The binder covers a patch where several parts of its target, a DJ-1/PfpI family protein from Actinomycetes, come together: helices bearing hydrophobic side chains, strands bearing arginines, and a loop near the C-terminus. It is a 63-residue minibinder with two helices, the second of which makes most of the contacts.

Target sequence: MRIDIVVFDGFDELDVFGPFEVLSIAGFDVRLVAVERPGRVTSMRGVELRVPDVLGPADGVIVPGGGWLNRAAEGAWAQAQRGELAAKLSALAPSTRWMASVCTGALLLAAAGLLTGRRATTNRHAYDELRGYDVTVLDERVVDDGDRVTAGALTAGLDLGLWLTERELGAGTADQVAATIEYARTPSR

Starting binder: SEIEEIQKEFIKELKEMLKEIKNADLSDEEEDEYQQELIRLAVRFAVKINNAEYELYKKKKQQ

Co-folded model of the target and the binder:
Amino acid sequence: MRIDIVVFDGFDELDVFGPFEVLSIAGFDVRLVAVERPGRVTSMRGVELRVPDVLGPADGVIVPGGGWLNRAAEGAWAQAQRGELAAKLSALAPSTRWMASVCTGALLLAAAGLLTGRRATTNRHAYDELRGYDVTVLDERVVDDGDRVTAGALTAGLDLGLWLTERELGAGTADQVAATIEYARTPSR
Amino acid sequence: SEIEEIQKEFIKELKEMLKEIKNADLSDEEEDEYQQELIRLAVRFAVKINNAEYELYKKKKQQ
């Protein structure tokens, strides 16, 4: 199963690196992909990545947040204003098994029209904005709405990765990954 | 809070590693290795934050 994790200038490191590591350990074909063209992408805190791959056909797509709440010049808000990422996500959605988000990445999915009428979550400080897209917003770490799976902020990218691992490969594999990274799972669902 | 302190440590260690990378004339292979170290650093701190949150959850359950 191929999973593309989108990166753009201003991405939140934890939103990307959390699910990347979990899903890679689980044995998925995980790739960091740029929005429009290969090149260097710089995170919100200055991590520069060489990203040779570009967002394209994949079995799953994960969209991170970063820089939405403060309307940063680089980040998820800026990507929504440019529109190219939302257009690509909308075009790719019919051929993917699922699309997922971490943090304010949910607002990028919403801007692409991919969360209309769905149950979802995001960063708690963006709940009202997400509701404005005709989304039923739930106060949960991970909301699984079938082919849309959304996670909250901070460490929720790890929870998203473990959720997807459990869903695709089973609870035993998810438990092994959690043990490998020494992750203490909070009992709630 | 403990979680805020862990976040400050993460930012500090991240900045230190980025300084090392910026000052080095790295091959493509060396850049890939540092990218993996940055990913592992980020995951270690995300796990620390989650585990601190889980300990707080356990304390609330015991009350």

All structures and binding outcomes here come from computation, not experiment. Each step mutates the best design so far, called the reference, and is compared with it. Mutations are always in the binder.

The first step, Asn50Phe, is predicted to be a large setback for binding. In the second helix, Asn50 rests against the target's Tyr183 and hydrogen-bonds to it and to the backbone of Ala184. With Phe, the binder cannot be placed reliably, so there are no new contacts to read. A bulky ring with no polar groups probably suits this site poorly.

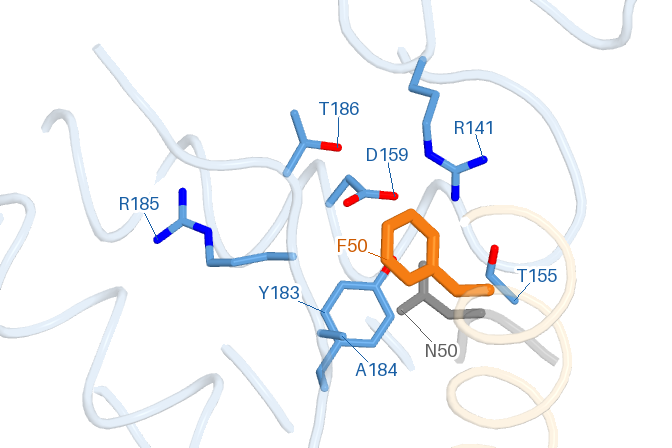
Asn50Phe near the target's Tyr183 and Ala184, with the old side chain gray, the new one orange and target residues blue. The close-ups each come from a single predicted structure, whose polar contacts are dashed; only those that persist from model to model count as bonds in the text.

The binder with Glu31Gln and Tyr54Asp is computed to be comparable to the reference. Glu31, early in the second helix, forms salt bridges with the target's Arg40 and Arg50, whereas neutral Gln only grazes Arg50. At the far end, Tyr54 lies against the target's Ala184 and Thr186, and Asp instead hydrogen-bonds to Thr186. The binder's Asn50 also gains a hydrogen bond to the target's Arg141. Gains may offset losses, and neither mutation is kept.

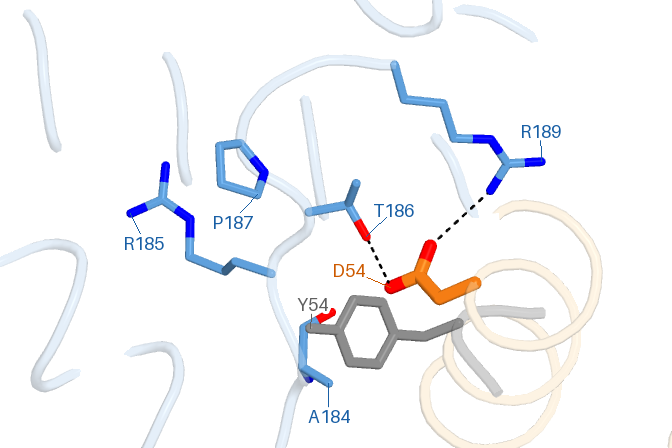
Tyr54Asp beside the target's Ala184, Arg185 and Thr186.

For predicted binding, Leu18Arg with Val47Ala is neutral. In the first helix, Leu18 contacts the target's Gly46 and Val47, while Arg keeps to Gly46 and hydrogen-bonds to its backbone. Shrinking the binder's Val47 preserves contact with the target's Tyr183 but gives up Ile181. The binder's Val43 now reaches the target's Ile181 and Leu158, perhaps compensating. The reference is unchanged.

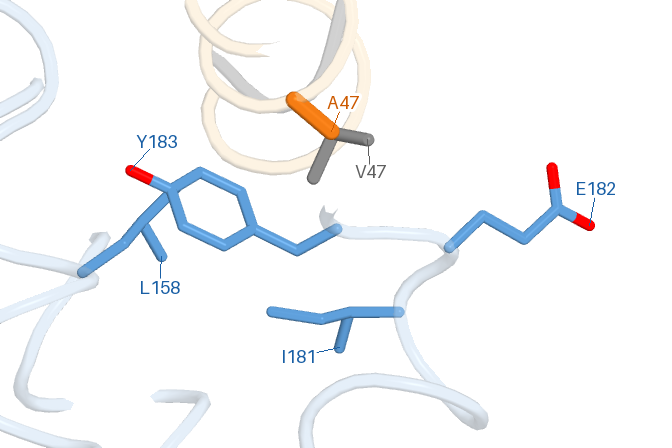
Val47Ala with the target's Leu158, Ile181 and Tyr183.

Against the reference, the Ala46Gly variant is predicted to bind tighter. The methyl of Ala46 sits against the target's Leu158, while Gly only brushes that residue and the target's Leu14 and Thr155. The binder's Leu38 gains contact with the target's Val47. Glycine usually destabilizes a helix, but here removing the methyl may let the helix settle better onto the surface. Gly46 is carried forward.

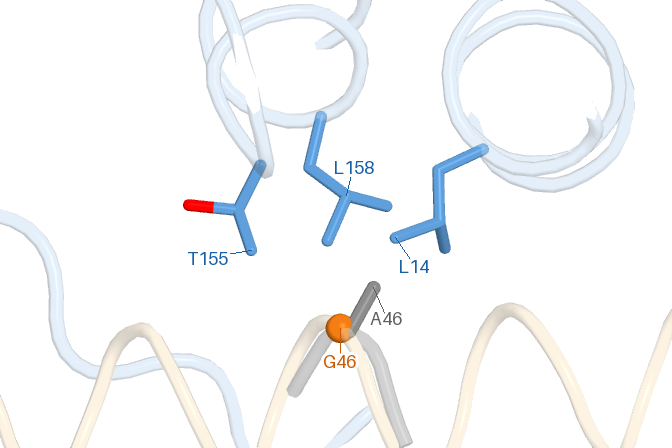
Ala46Gly facing the target's Leu14, Thr155 and Leu158.

The modelled outcome of Glu31Asp is a large loss of binding. Asp keeps the charge but is one methylene shorter, and it pairs with the target's Arg40 while losing Arg50. The binder's distant Asn51 also stops resting on the target's Ala184. Reach may matter, yet Gln31 lost the salt bridges to both arginines without an overall penalty, albeit alongside another mutation. The contacts therefore do not fully explain the drop. Glu31 stays.

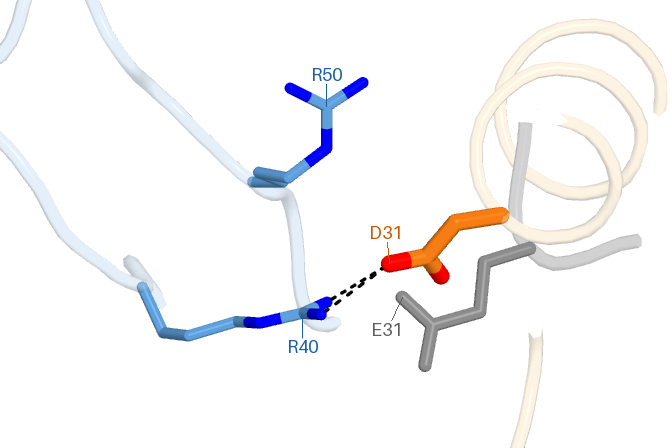
Glu31Asp with the target's Arg40 and Arg50.

Introduced together into the first helix, Gln7Met and Leu14Ile are a predicted setback. Position 7 makes only glancing contact as either residue. The binder's Leu14 contacts the target's Arg45 and Val47, but Ile, which branches closer to the backbone, retains only Arg45. The binder's Ile11 picks up that arginine, while its Leu18 loses the target's Val47 and its Asn51 no longer rests on Ala184. Thinner hydrophobic coverage is a plausible cause, though neither mutation is isolated. Both are dropped.

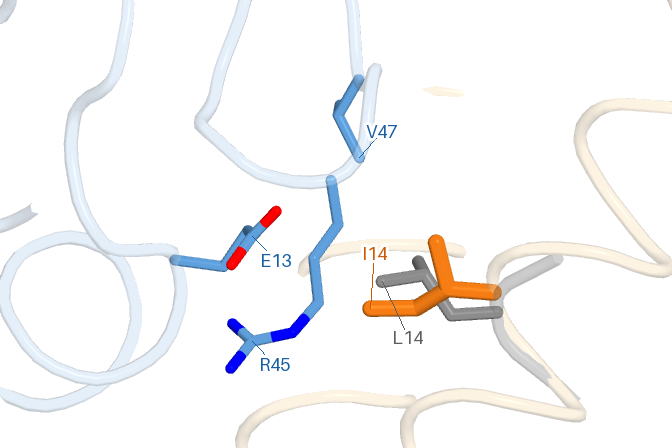
Leu14Ile near the target's Glu13, Arg45 and Val47.

The binder with Asp28Glu and Asn50His is a stronger predicted binder than the reference. At the start of the second helix, Glu28 lies against the target's Arg50, as Asp did. His50 reproduces the hydrogen bonds of Asn to the target's Tyr183 and Ala184 backbone, so this site can accept a ring that carries polar groups. The binder's Tyr54 gains the target's Arg185, and its Val47 loses Tyr183. These small shifts do not reveal which mutation helps. Both enter the reference.

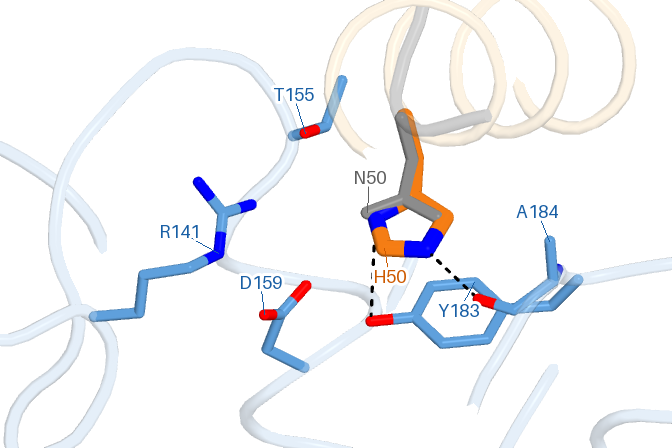
Asn50His among the target's Thr155, Tyr183 and Ala184.

For binding, Val47Ala with His50Asn is computed to be neutral. Ala47 touches the target's Tyr183 in place of Ile181, and the binder's Val43 again extends to the target's Ile181 and Leu158. Asn50 keeps the hydrogen bonds that His made and adds one to the target's Arg189. Both polar residues appear workable at position 50, which cautions against crediting the previous gain to His alone. The reference keeps Val47 and His50.

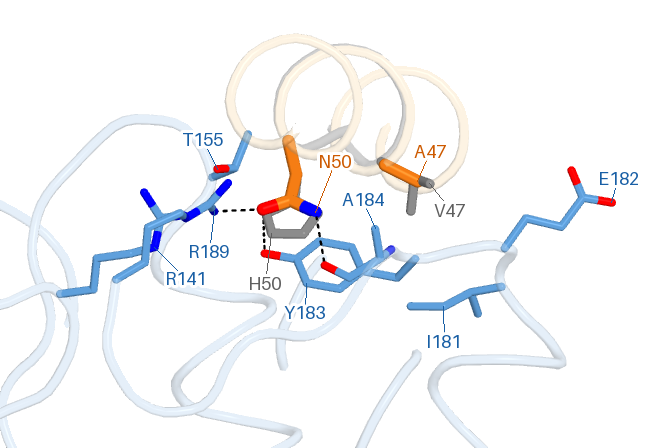
His50Asn and Val47Ala around the target's Ile181, Tyr183, Ala184 and Arg189.

The variant with Leu14Arg and Tyr54Glu is expected to bind more weakly than the reference. Arg14 forms a salt bridge with the target's Glu13, but it loses the target's Val47 and brings positive charge close to Arg45. Glu54 keeps the hydrogen bond that Tyr now makes to the target's Thr186 and pairs with Arg189, while giving up Ala184 and Arg185. The binder's Leu18, Leu38 and Ile49 also lose contacts. The new salt bridges seem not to repay the lost packing and the repulsion, and neither mutation is retained.

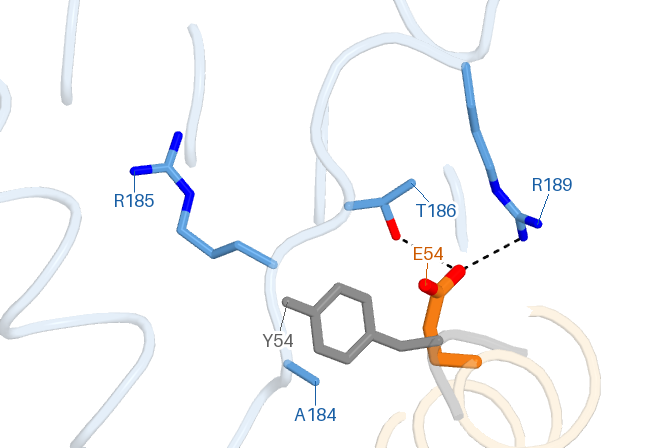
Tyr54Glu with the target's Ala184, Arg185, Thr186 and Arg189.

The predicted outcome of Tyr54Met is a loss of binding. Tyr lies along the target's Ala184 and Arg185 and hydrogen-bonds to Thr186, whereas Met leaves this stretch and contacts Pro187. Asp and Glu both kept a hold on Thr186, so losing touch with the whole stretch may be what costs Met. Tyr54 remains.

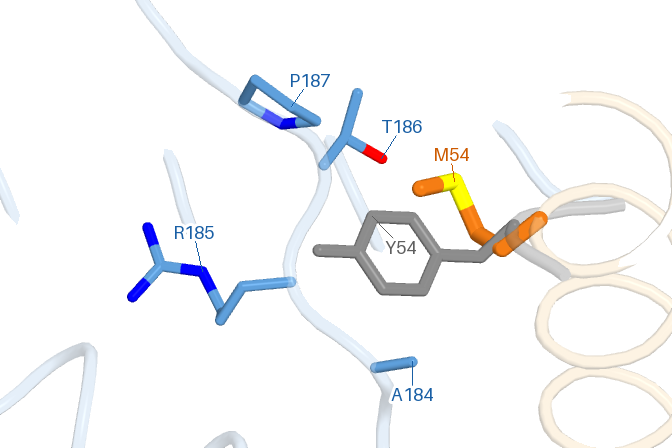
Tyr54Met along the target's loop from Ala184 to Pro187.

Introduced into the second helix, Gln35Val and Ala42Phe are a predicted improvement. Val35 contacts the target's Leu49, as Gln did, but offers it a wholly nonpolar side chain. Ala42 reached only the target's Phe17, while Phe spreads across Glu13, Phe17, Arg45 and Val47. The gain comes despite some losses: the binder's Leu14 leaves the target's Val47, and its Glu53 loses a salt bridge to Arg141. Filling spare room with an aromatic ring is a likely explanation, although Val35 may contribute. Both are carried forward.

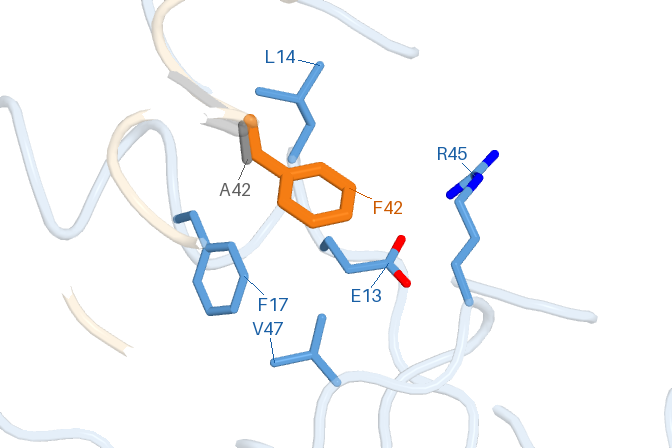
Ala42Phe among the target's Glu13, Phe17, Arg45 and Val47.

The binder with Phe42Leu and Gly46Glu is modelled as weaker than the reference. Leu42 keeps the target's Glu13 and Phe17 but falls short of Arg45 and Val47. Glu46 presses against the target's Leu14, Thr155 and Leu158, placing a charge in a largely nonpolar spot where even removing a methyl helped. Further along, the binder's Glu31 loses its salt bridge to the target's Arg50, and its Val35 loses Leu49. Either mutation could be responsible, and both are discarded.

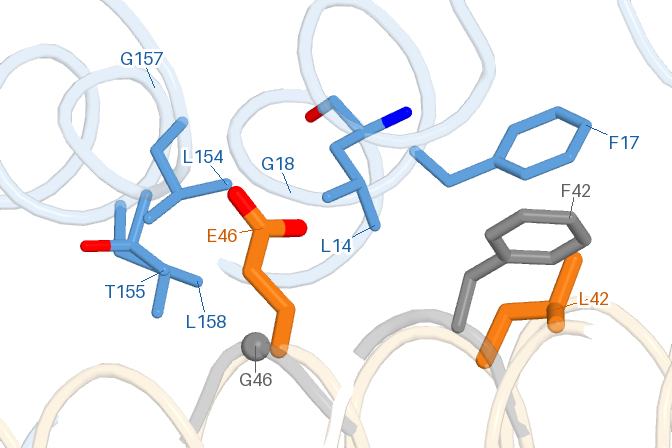
Phe42Leu and Gly46Glu with the target's Leu14, Phe17, Thr155 and Leu158.

For predicted binding, Ile11Glu with Val47Ala is neutral. Position 11, in the first helix, has no consistent target contact as either residue. Ala47 retains the target's Tyr183 and loses Ile181, which the binder's Val43 takes up while leaving the target's Phe17. Packing seems to be redistributed at little cost, and the reference stands.

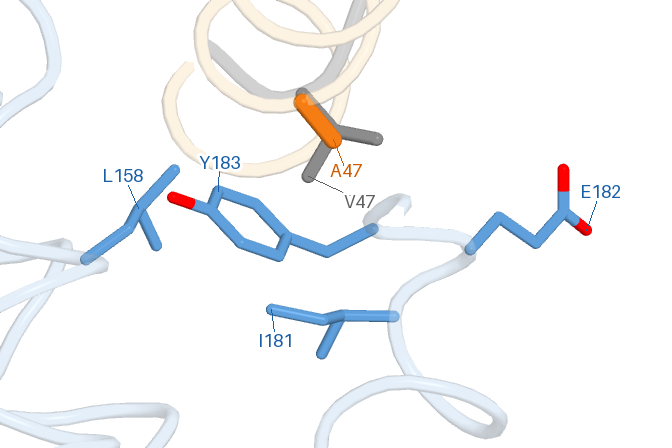
Val47Ala beside the target's Ile181 and Tyr183.

Compared with the reference, the variant with Ile49Pro and His50Phe is predicted to bind far more weakly. Pro49 loses the contact Ile made with the target's Thr155, and proline tends to disrupt a helix because it lacks a backbone NH. Phe50 lies against the target's Tyr183 and Ala184 but makes none of the hydrogen bonds that His did. Nearby binder residues lose packing too. The result agrees with the first step, though proline may share the blame. Neither mutation is kept.

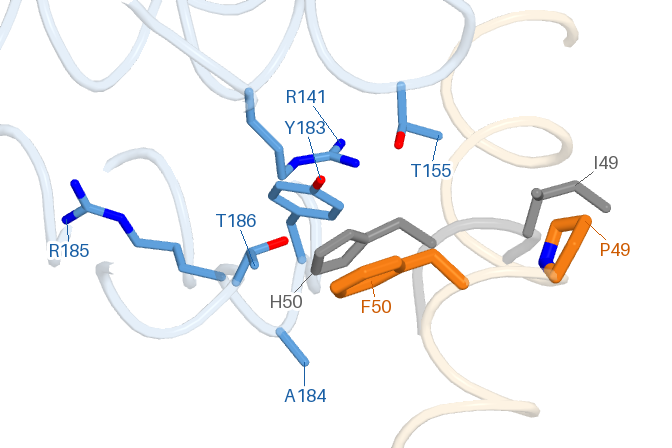
His50Phe and Ile49Pro near the target's Thr155, Tyr183 and Ala184.

The computed outcome of Val47Ala alone is essentially no change in binding. Once more Ala keeps the target's Tyr183, and the binder's Val43 takes over Ile181. This isolates what the paired mutations suggested: the extra bulk of Val is dispensable. The binder's Tyr54 also loses the target's Arg185 and its hydrogen bond to Thr186, so that bond alone is unlikely to explain the Met54 result. Val47 stays in the reference.

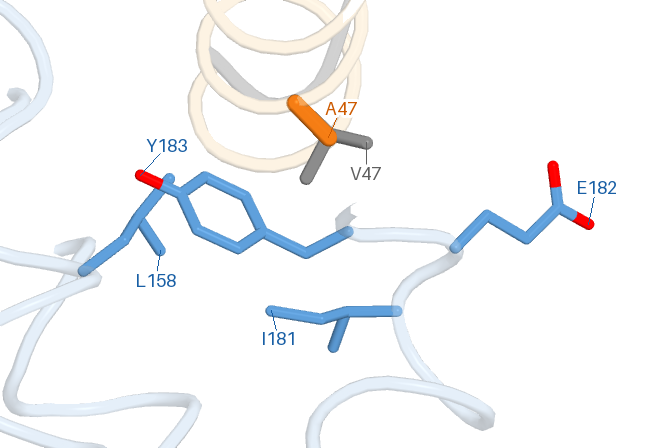
Val47Ala facing the target's Leu158, Ile181, Glu182 and Tyr183.

Introduced into the first helix, Glu13Lys and Glu20Arg are predicted to be a neutral change. Neither position makes lasting contact with the target before or after, which probably explains why reversing both charges matters so little. A salt bridge appears between the binder's Arg44 and the target's Glu182 without a clear benefit. The mutations are not adopted.

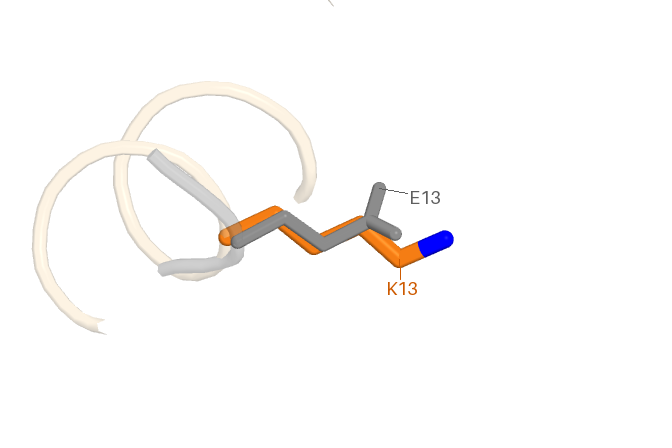
Glu13Lys on the binder, with no target residue close enough to be drawn.

The binder with Ile39Val is comparable to the reference in predicted binding. Ile39, in the second helix, touches the target's Phe17 and Phe20, and the shorter Val touches only Phe17. The contact with Phe20 appears to add little. Ile39 is retained.

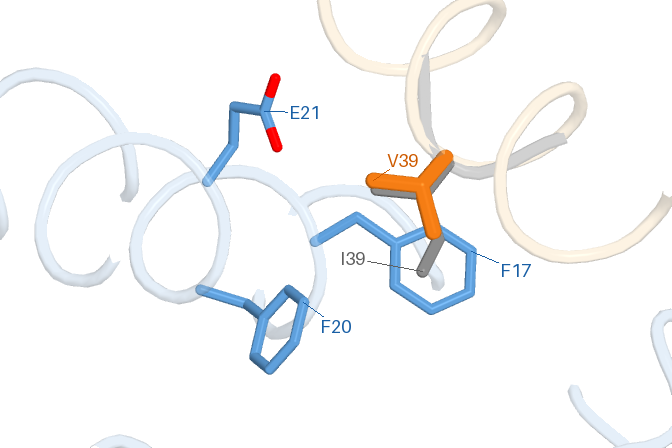
Ile39Val with the target's Phe17, Phe20 and Glu21.

The best design overall carries Asp28Glu, Gln35Val, Ala42Phe, Ala46Gly and Asn50His. It is predicted to bind far better than the starting binder, and its interface is modelled with confidence.

Final binder: SEIEEIQKEFIKELKEMLKEIKNADLSEEEEDEYVQELIRLFVRFGVKIHNAEYELYKKKKQQ

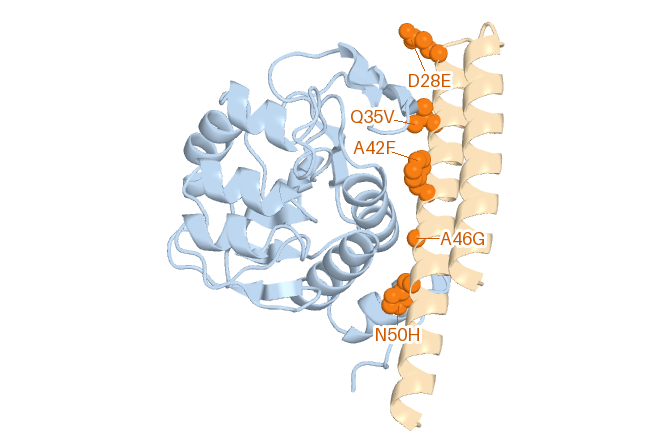
The final complex, with the target pale blue, the binder pale orange and the side chains that differ from the start as orange spheres.

Against this target, the predictions favor a helix with a nonpolar middle and polar contacts at both ends. In the middle, they favor Phe at binder position 42, covering the target's Phe17, Arg45 and Val47, together with Val35 against the target's Leu49. Position 46 does best as Gly, close to the target's Leu158. Positions 39 and 47 tolerate smaller hydrophobic residues, and Leu is the best-supported choice at position 14.

At one end, the favored design presents Glu28, Glu31 and Asp32 to the target's Arg50, with Glu31 also reaching Arg40. At the other, position 50 needs a hydrogen-bonding side chain, His or Asn, for the target's Tyr183 and Ala184 backbone, supported by the binder's Asn51 and Tyr54 along the same loop. The clearest things to avoid are Phe at 50, Asp at 31 and Met at 54. Pro at 49, Glu at 46 and Ile or Arg at 14 are also suspect, though each is seen only in combination. Charge changes at positions away from the target bring no predicted gain.